# Redesigning a minibinder against Gloeobacter ferredoxin

Our target is ferredoxin from Gloeobacter: MDGSQPAGSVQDQMWRCIDLCLSAHHMCLATAMHRIELGGEAADLAQVRLLLDCAELCQTHANLMSRQSEFHVRVSPLCAEACNRAATACEMLKDDPQAQACAKACRLASESCEKMTYAGSALGATA

We start from this minibinder: SRREFVLKLVYDMIRRALWQILRHIRQRGGLSPEEERELEEAFDEQMEEIEEALEGMSDEELKEIYEALFRAEAERILRQ

This is the structural model for those sequences.
Amino acid sequence: MDGSQPAGSVQDQMWRCIDLCLSAHHMCLATAMHRIELGGEAADLAQVRLLLDCAELCQTHANLMSRQSEFHVRVSPLCAEACNRAATACEMLKDDPQAQACAKACRLASESCEKMTYAGSALGATA
Amino acid sequence: SRREFVLKLVYDMIRRALWQILRHIRQRGGLSPEEERELEEAFDEQMEEIEEALEGMSDEELKEIYEALFRAEAERILRQ
């Protein structure tokens, strides 16, 4: 049997999702610290908490995917939602290159989490 | 503290990078269970050495490493 998968397989999508989630995790933690250092309106508790929550969900989702836990499909949509909201929070820091990189990382992670939601449904469904 | 937060973030970013290298090696296949155990033990030992090195750094050295790691990751993301 061919032991390799072509590019774009479900396994490749999962590894990409793990990578993007871990990137978003690191970017959200860094941006939370960045907002605290900026102070004032940037250090708003709700925005900082959102970034910390997103970082935690991204790490959890990556861990579940890495061990091929069936629970990752249940976490994927929640992780996608958190990433979209974190991206919006990052975009509020206009003309901030660090926040803009974080926003993109979160948007890419959200898109990938949505793909894993659908792929997991197809893989986990019994016909 | 802020130092502890930065140290943990740098540690996690380095760990992630090394873990991905380890994963590529394991994906090639052919490792016995003992070889996989040895690889994981070597990874753990290296991470202990890295953690000790980071803990011995000044705040300025940690900040420089953090900024370099963050910039590299941001550039990687923006290229996608």

Every structure and binding outcome here comes from a model, and none is a measurement.

## Trial 1: R16→L

We begin with R16→L in the binder's first helix, and predicted binding is weaker. The arginine forms a salt bridge with target D19, hydrogen-bonds to that residue's backbone, and lies against target L22, S23 and H26. With leucine, the model cannot place the binder reliably, so we have no new contacts to inspect. A purely hydrocarbon side chain probably fails to meet the polar needs of this spot. The starting design remains our template, the best design so far.

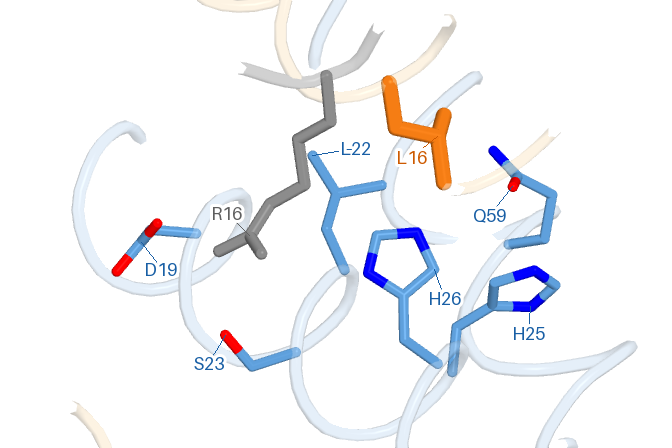
R16→L near target D19, L22, S23 and H26, with the old side chain in gray, the new one in orange and target residues in blue. These views use one predicted model apiece and draw its polar contacts as dashes; the text goes by what most predictions agree on, which may be fewer bonds.

## Trial 2: A74→L

Over in the binder's third helix, A74→L gives weaker predicted binding. The alanine only grazes target M27 and A101, and the leucine version yields no trustworthy complex. Perhaps the gap is too small for so large a side chain. We keep alanine.

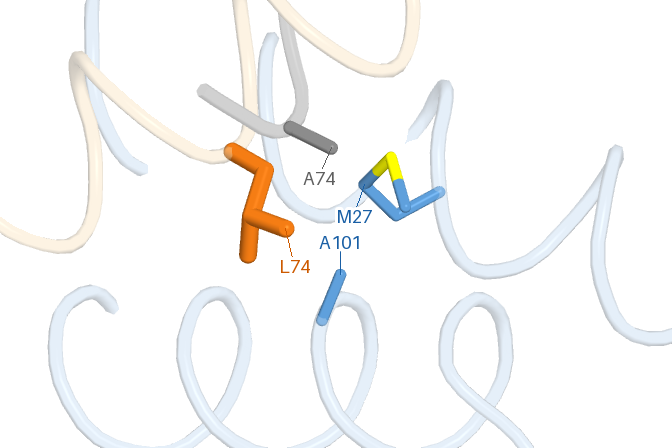
A74→L beside target M27 and A101.

## Trial 3: Y66→S

With Y66→S, also in the third helix, predicted binding is stronger. The tyrosine rests on target A30 and M33, whereas serine makes no lasting contact. Farther along, binder L78 settles against target K104, while the backbone hydrogen bonds from binder L78 and Q80 to that lysine disappear. These shifts do not readily explain the gain, though they suggest the aromatic ring is dispensable. Y66→S joins the template.

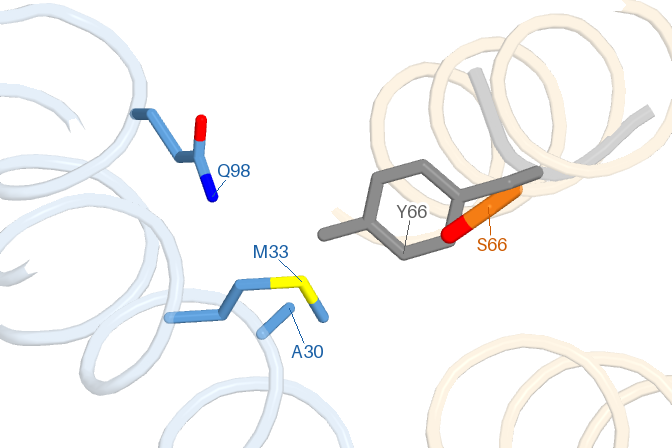
Y66→S with target A30, M33 and Q98.

## Trial 4: R16→H

Back in the first helix we try R16→H, and predicted binding is much stronger. Histidine gives up the salt bridge, but it hydrogen-bonds to target D19 and H26 and still fits against target L22, S23 and H26. Around it, binder W19 gains contact with target I18 and D19, and binder R76 gains a hydrogen bond to target S23.

Why might histidine suit this site? Its compact ring offers a flat surface along with nitrogens that can donate or accept hydrogen bonds. It may therefore fit more snugly than arginine while supplying the polarity that leucine lacks. The template now carries Y66→S/R16→H.

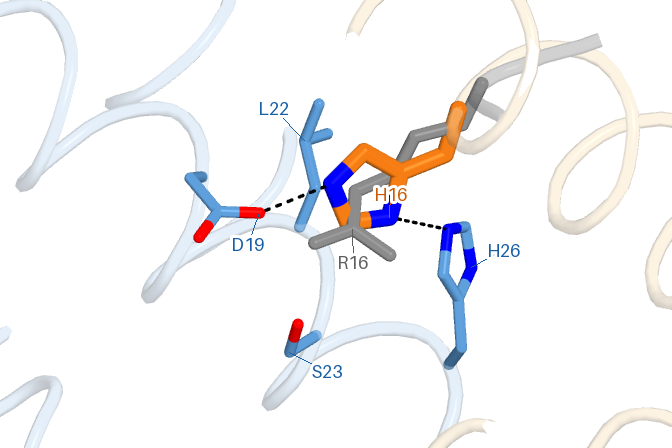
R16→H among target D19, L22, S23 and H26.

## Trial 5: E73→K

Reversing a charge in the third helix with E73→K makes predicted binding weaker. The glutamate sits near the similarly charged target D19, so you might expect lysine to help, especially as it retains the hydrogen bond to target S23 and the contacts with S23 and M27. But look across the interface: binder H16 loses its hydrogen bond to target H26 and its contact with S23, and binder W19 leaves target D19. Those losses may outweigh gains such as a salt bridge from binder R23 to target D19. Glutamate stays.

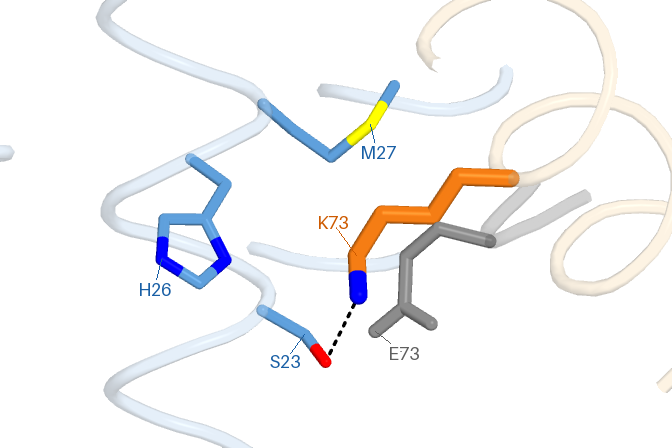
E73→K facing target S23, H26 and M27.

## Trial 6: A74→N

Next comes A74→N, for which predicted binding is weaker. Like alanine, asparagine merely brushes target M27 and A101, so the contacts offer little explanation. One possibility is that its amide sheds water in a nonpolar spot without finding a partner. The template is unchanged.

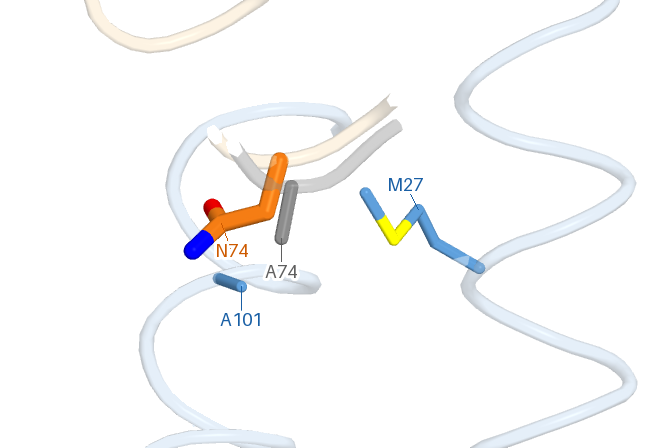
A74→N next to target M27 and A101.

## Trial 7: D12→N

D12→N, in the binder's first helix, leaves predicted binding about the same. Aspartate skims target H25 and H26, and asparagine skims only H26. The negative charge seems to matter little here, and we do not adopt the change.

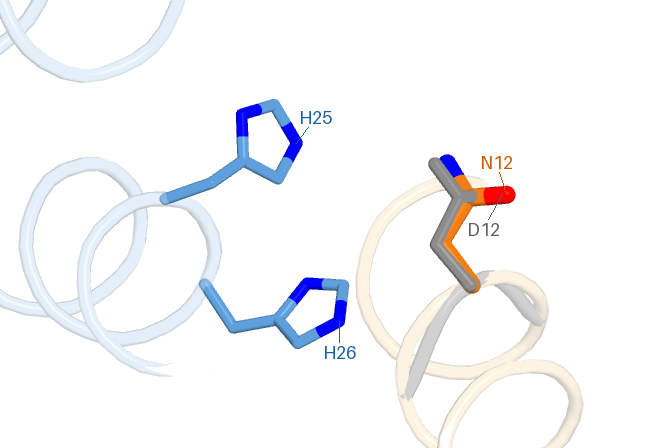
Binder D12→N near target H25 and H26.

## Trial 8: L78→I

At the end of the third helix we try L78→I, and predicted binding hardly moves. Leucine hydrogen-bonds through its backbone to target K104, while isoleucine has only a glancing contact there. That bond appears not to be decisive. We stay with leucine.

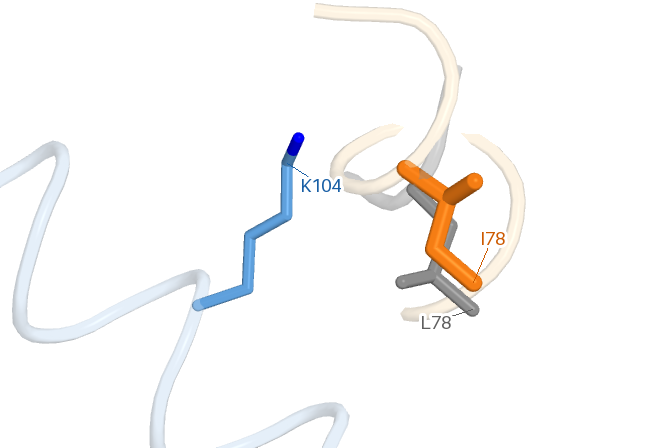
L78→I alongside target K104.

## Trial 9: R76→A

Predicted binding is essentially unchanged by R76→A in the third helix. Arginine makes a salt bridge with target D19 and a hydrogen bond with target S23, and alanine keeps neither. Meanwhile binder F5 reaches target L52, and binder D12 hydrogen-bonds to target H25. Either these gains compensate, or the arginine contributes less than its contacts suggest. The template keeps R76.

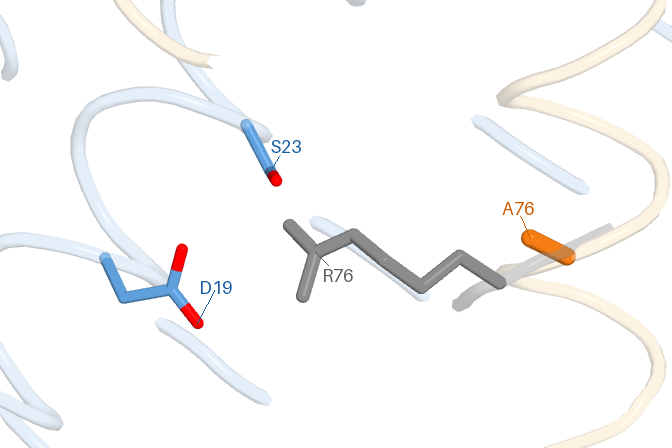
R76→A opposite target D19 and S23.

## Trial 10: R76→E

At the same position, R76→E gives about the same predicted binding as the template. The links to target D19 and S23 vanish again, and glutamate finds no stable partner. Since even a reversed charge is tolerated, this side chain can probably turn toward solvent at little cost. We leave the template alone.

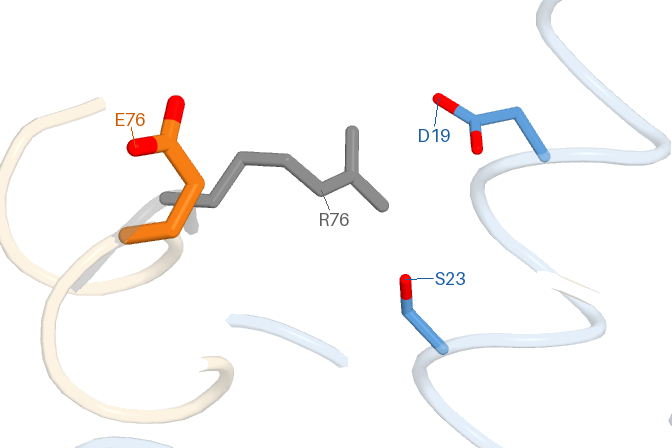
R76→E with target D19 and S23.

## Trial 11: M13→V

When we make M13→V in the first helix, predicted binding is much weaker. Both side chains touch target H26, but with valine, binder H16 loses its hydrogen bond to that histidine and binder W19 loses contact with target D19. Valine is short and branches close to the backbone. It plausibly cannot support this cluster as a long, flexible methionine does, and we retain M13.

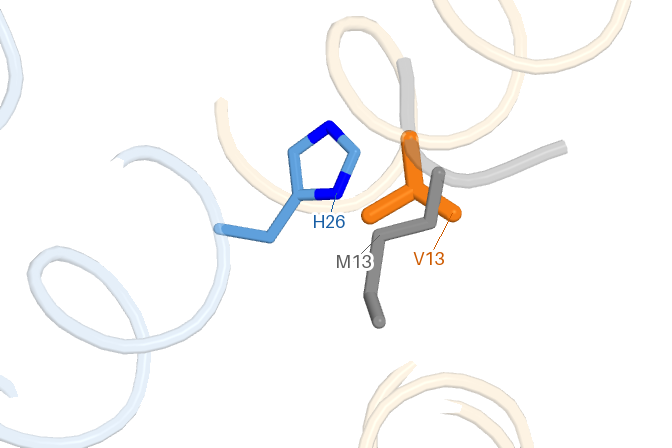
M13→V beside target H26.

## Trial 12: I77→E

The third-helix change I77→E leads to weaker predicted binding. Isoleucine nestles against target S23, K104 and A105; glutamate meets target A101 and A105 instead. Alanines offer a carboxylate neither an opposite charge nor a side-chain hydrogen bond, so this patch likely prefers a hydrophobic partner. Binder L9 also loses contact with target L29. Isoleucine remains.

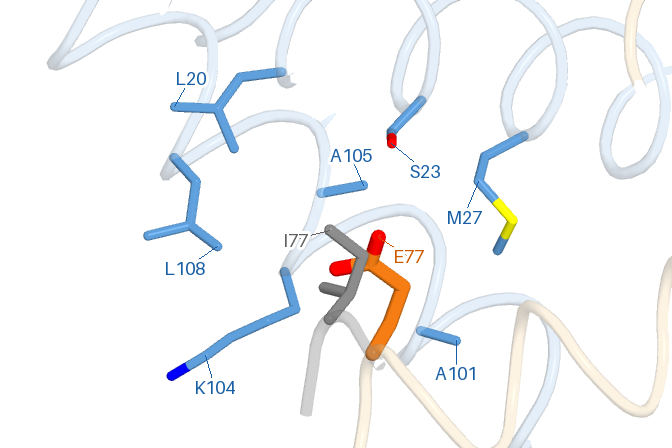
I77→E amid target S23, A101, K104 and A105.

## Trial 13: H16→A

Now take H16→A: predicted binding is much weaker. Alanine's methyl group cannot reproduce histidine's hydrogen bonds to target D19 and H26, and offers far less surface to target L22 and S23. The model finds no dependable arrangement, just as with leucine, which supports the idea that this position needs both bulk and polarity. We keep histidine.

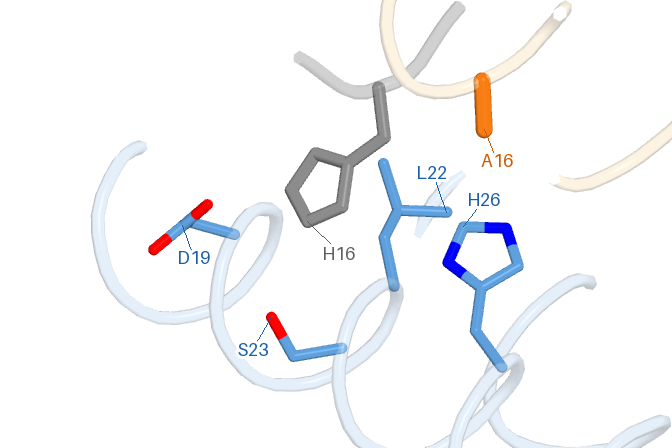
H16→A near target D19, L22, S23 and H26.

## Trial 14: M13→E

With M13→E, predicted binding comes out much weaker. Glutamate keeps methionine's contact with target H26 and even adds a hydrogen bond to it. However, binder H16 loses both its hydrogen bond and its packing with that same residue. Notice the parallel with valine: two quite different replacements each disrupt the histidine pairing, suggesting that methionine helps hold it in place. M13 stays in the template.

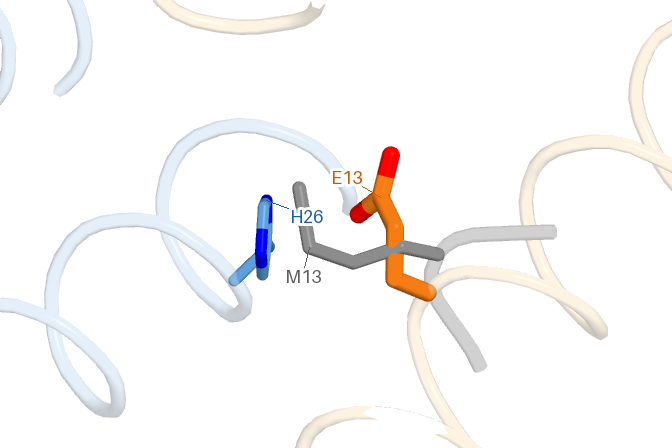
M13→E next to target H26.

## Trial 15: Q27→V

Late in the first helix, Q27→V makes no appreciable difference to predicted binding. Glutamine only just reaches target D12 and W15, and valine has no persistent contact. This looks like the rim of the interface, with little to lose. We do not carry the change forward.

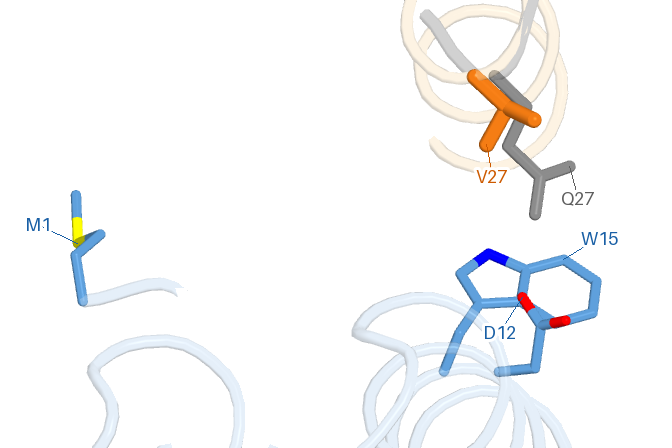
Q27→V with target M1, D12 and W15.

## Trial 16: A74→T

For A74→T, predicted binding holds about level. Threonine sits more firmly against target A101 than alanine does, and binder D12 and R26 pick up contacts with target H25 and W15, respectively, without a net benefit. Set beside leucine and asparagine, this suggests that the site tolerates only short side chains. The template keeps alanine.

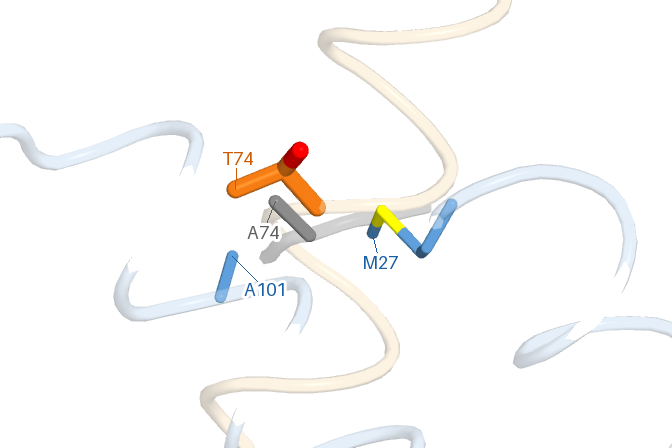
A74→T facing target M27 and A101.

## Trial 17: A68→R

We make A68→R in the third helix, and predicted binding is stronger. Neither side chain has a sustained contact with the target. Elsewhere, binder F5 gains target L52, binder D12 touches and hydrogen-bonds to target H25, and binder E73 loses its packing against target S23. The same gains accompany R76→A and I77→E without improving either, so contacts alone do not explain this result. An effect on the binder's helix or overall charge is possible. A68→R enters the template.

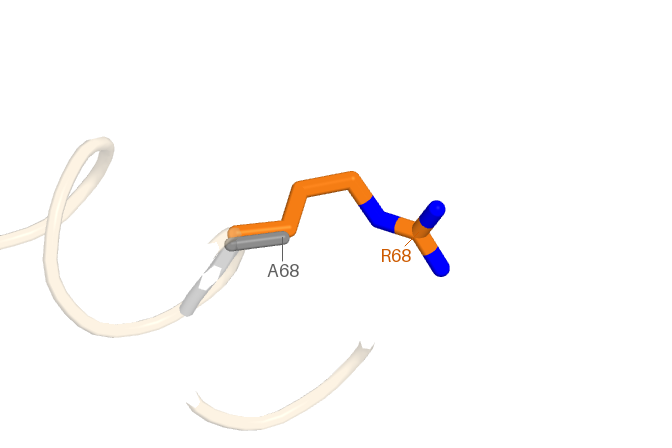
A68→R, with no target residue close enough to be drawn.

## The design with R16→H/Y66→S/A68→R

Our best design carries R16→H/Y66→S/A68→R. Its predicted binding is much stronger than that of the starting design, and its interface is modelled with confidence.

Here is its sequence: SRREFVLKLVYDMIRHALWQILRHIRQRGGLSPEEERELEEAFDEQMEEIEEALEGMSDEELKEISERLFRAEAERILRQ

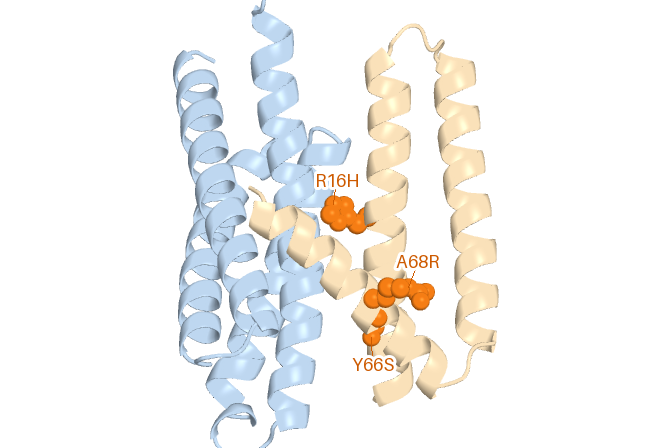
The whole final complex, with the target in pale blue, the binder in pale orange and the side chains that differ from the start as orange spheres.

So what does this target want from a binder? Above all, the predictions favor histidine at binder position 16, hydrogen-bonding to target D19 and H26, with methionine at position 13 beside it. They also favor hydrophobic isoleucine over glutamate at 77, glutamate over lysine at 73, and a short side chain at 74. Serine at 66 and arginine at 68 are preferred too, apparently for indirect reasons.

The rest of the modelled interface includes positions these trials do not test. Binder F5, V6, L9 and F70 cover the nonpolar stretch of target M27, L29, A30 and M33. Binder W19 and R23 lie against target W15, and binder R2 pairs with target E37. By contrast, binder positions 12, 27, 76 and 78 accept the changes tried with little effect.

The predictions argue against nonpolar replacements at binder position 16, valine or glutamate at 13, longer side chains at 74 and a negative charge at 77. Be especially wary of a change that breaks the hydrogen bond between binder H16 and target H26, even when it adds an attractive contact of its own.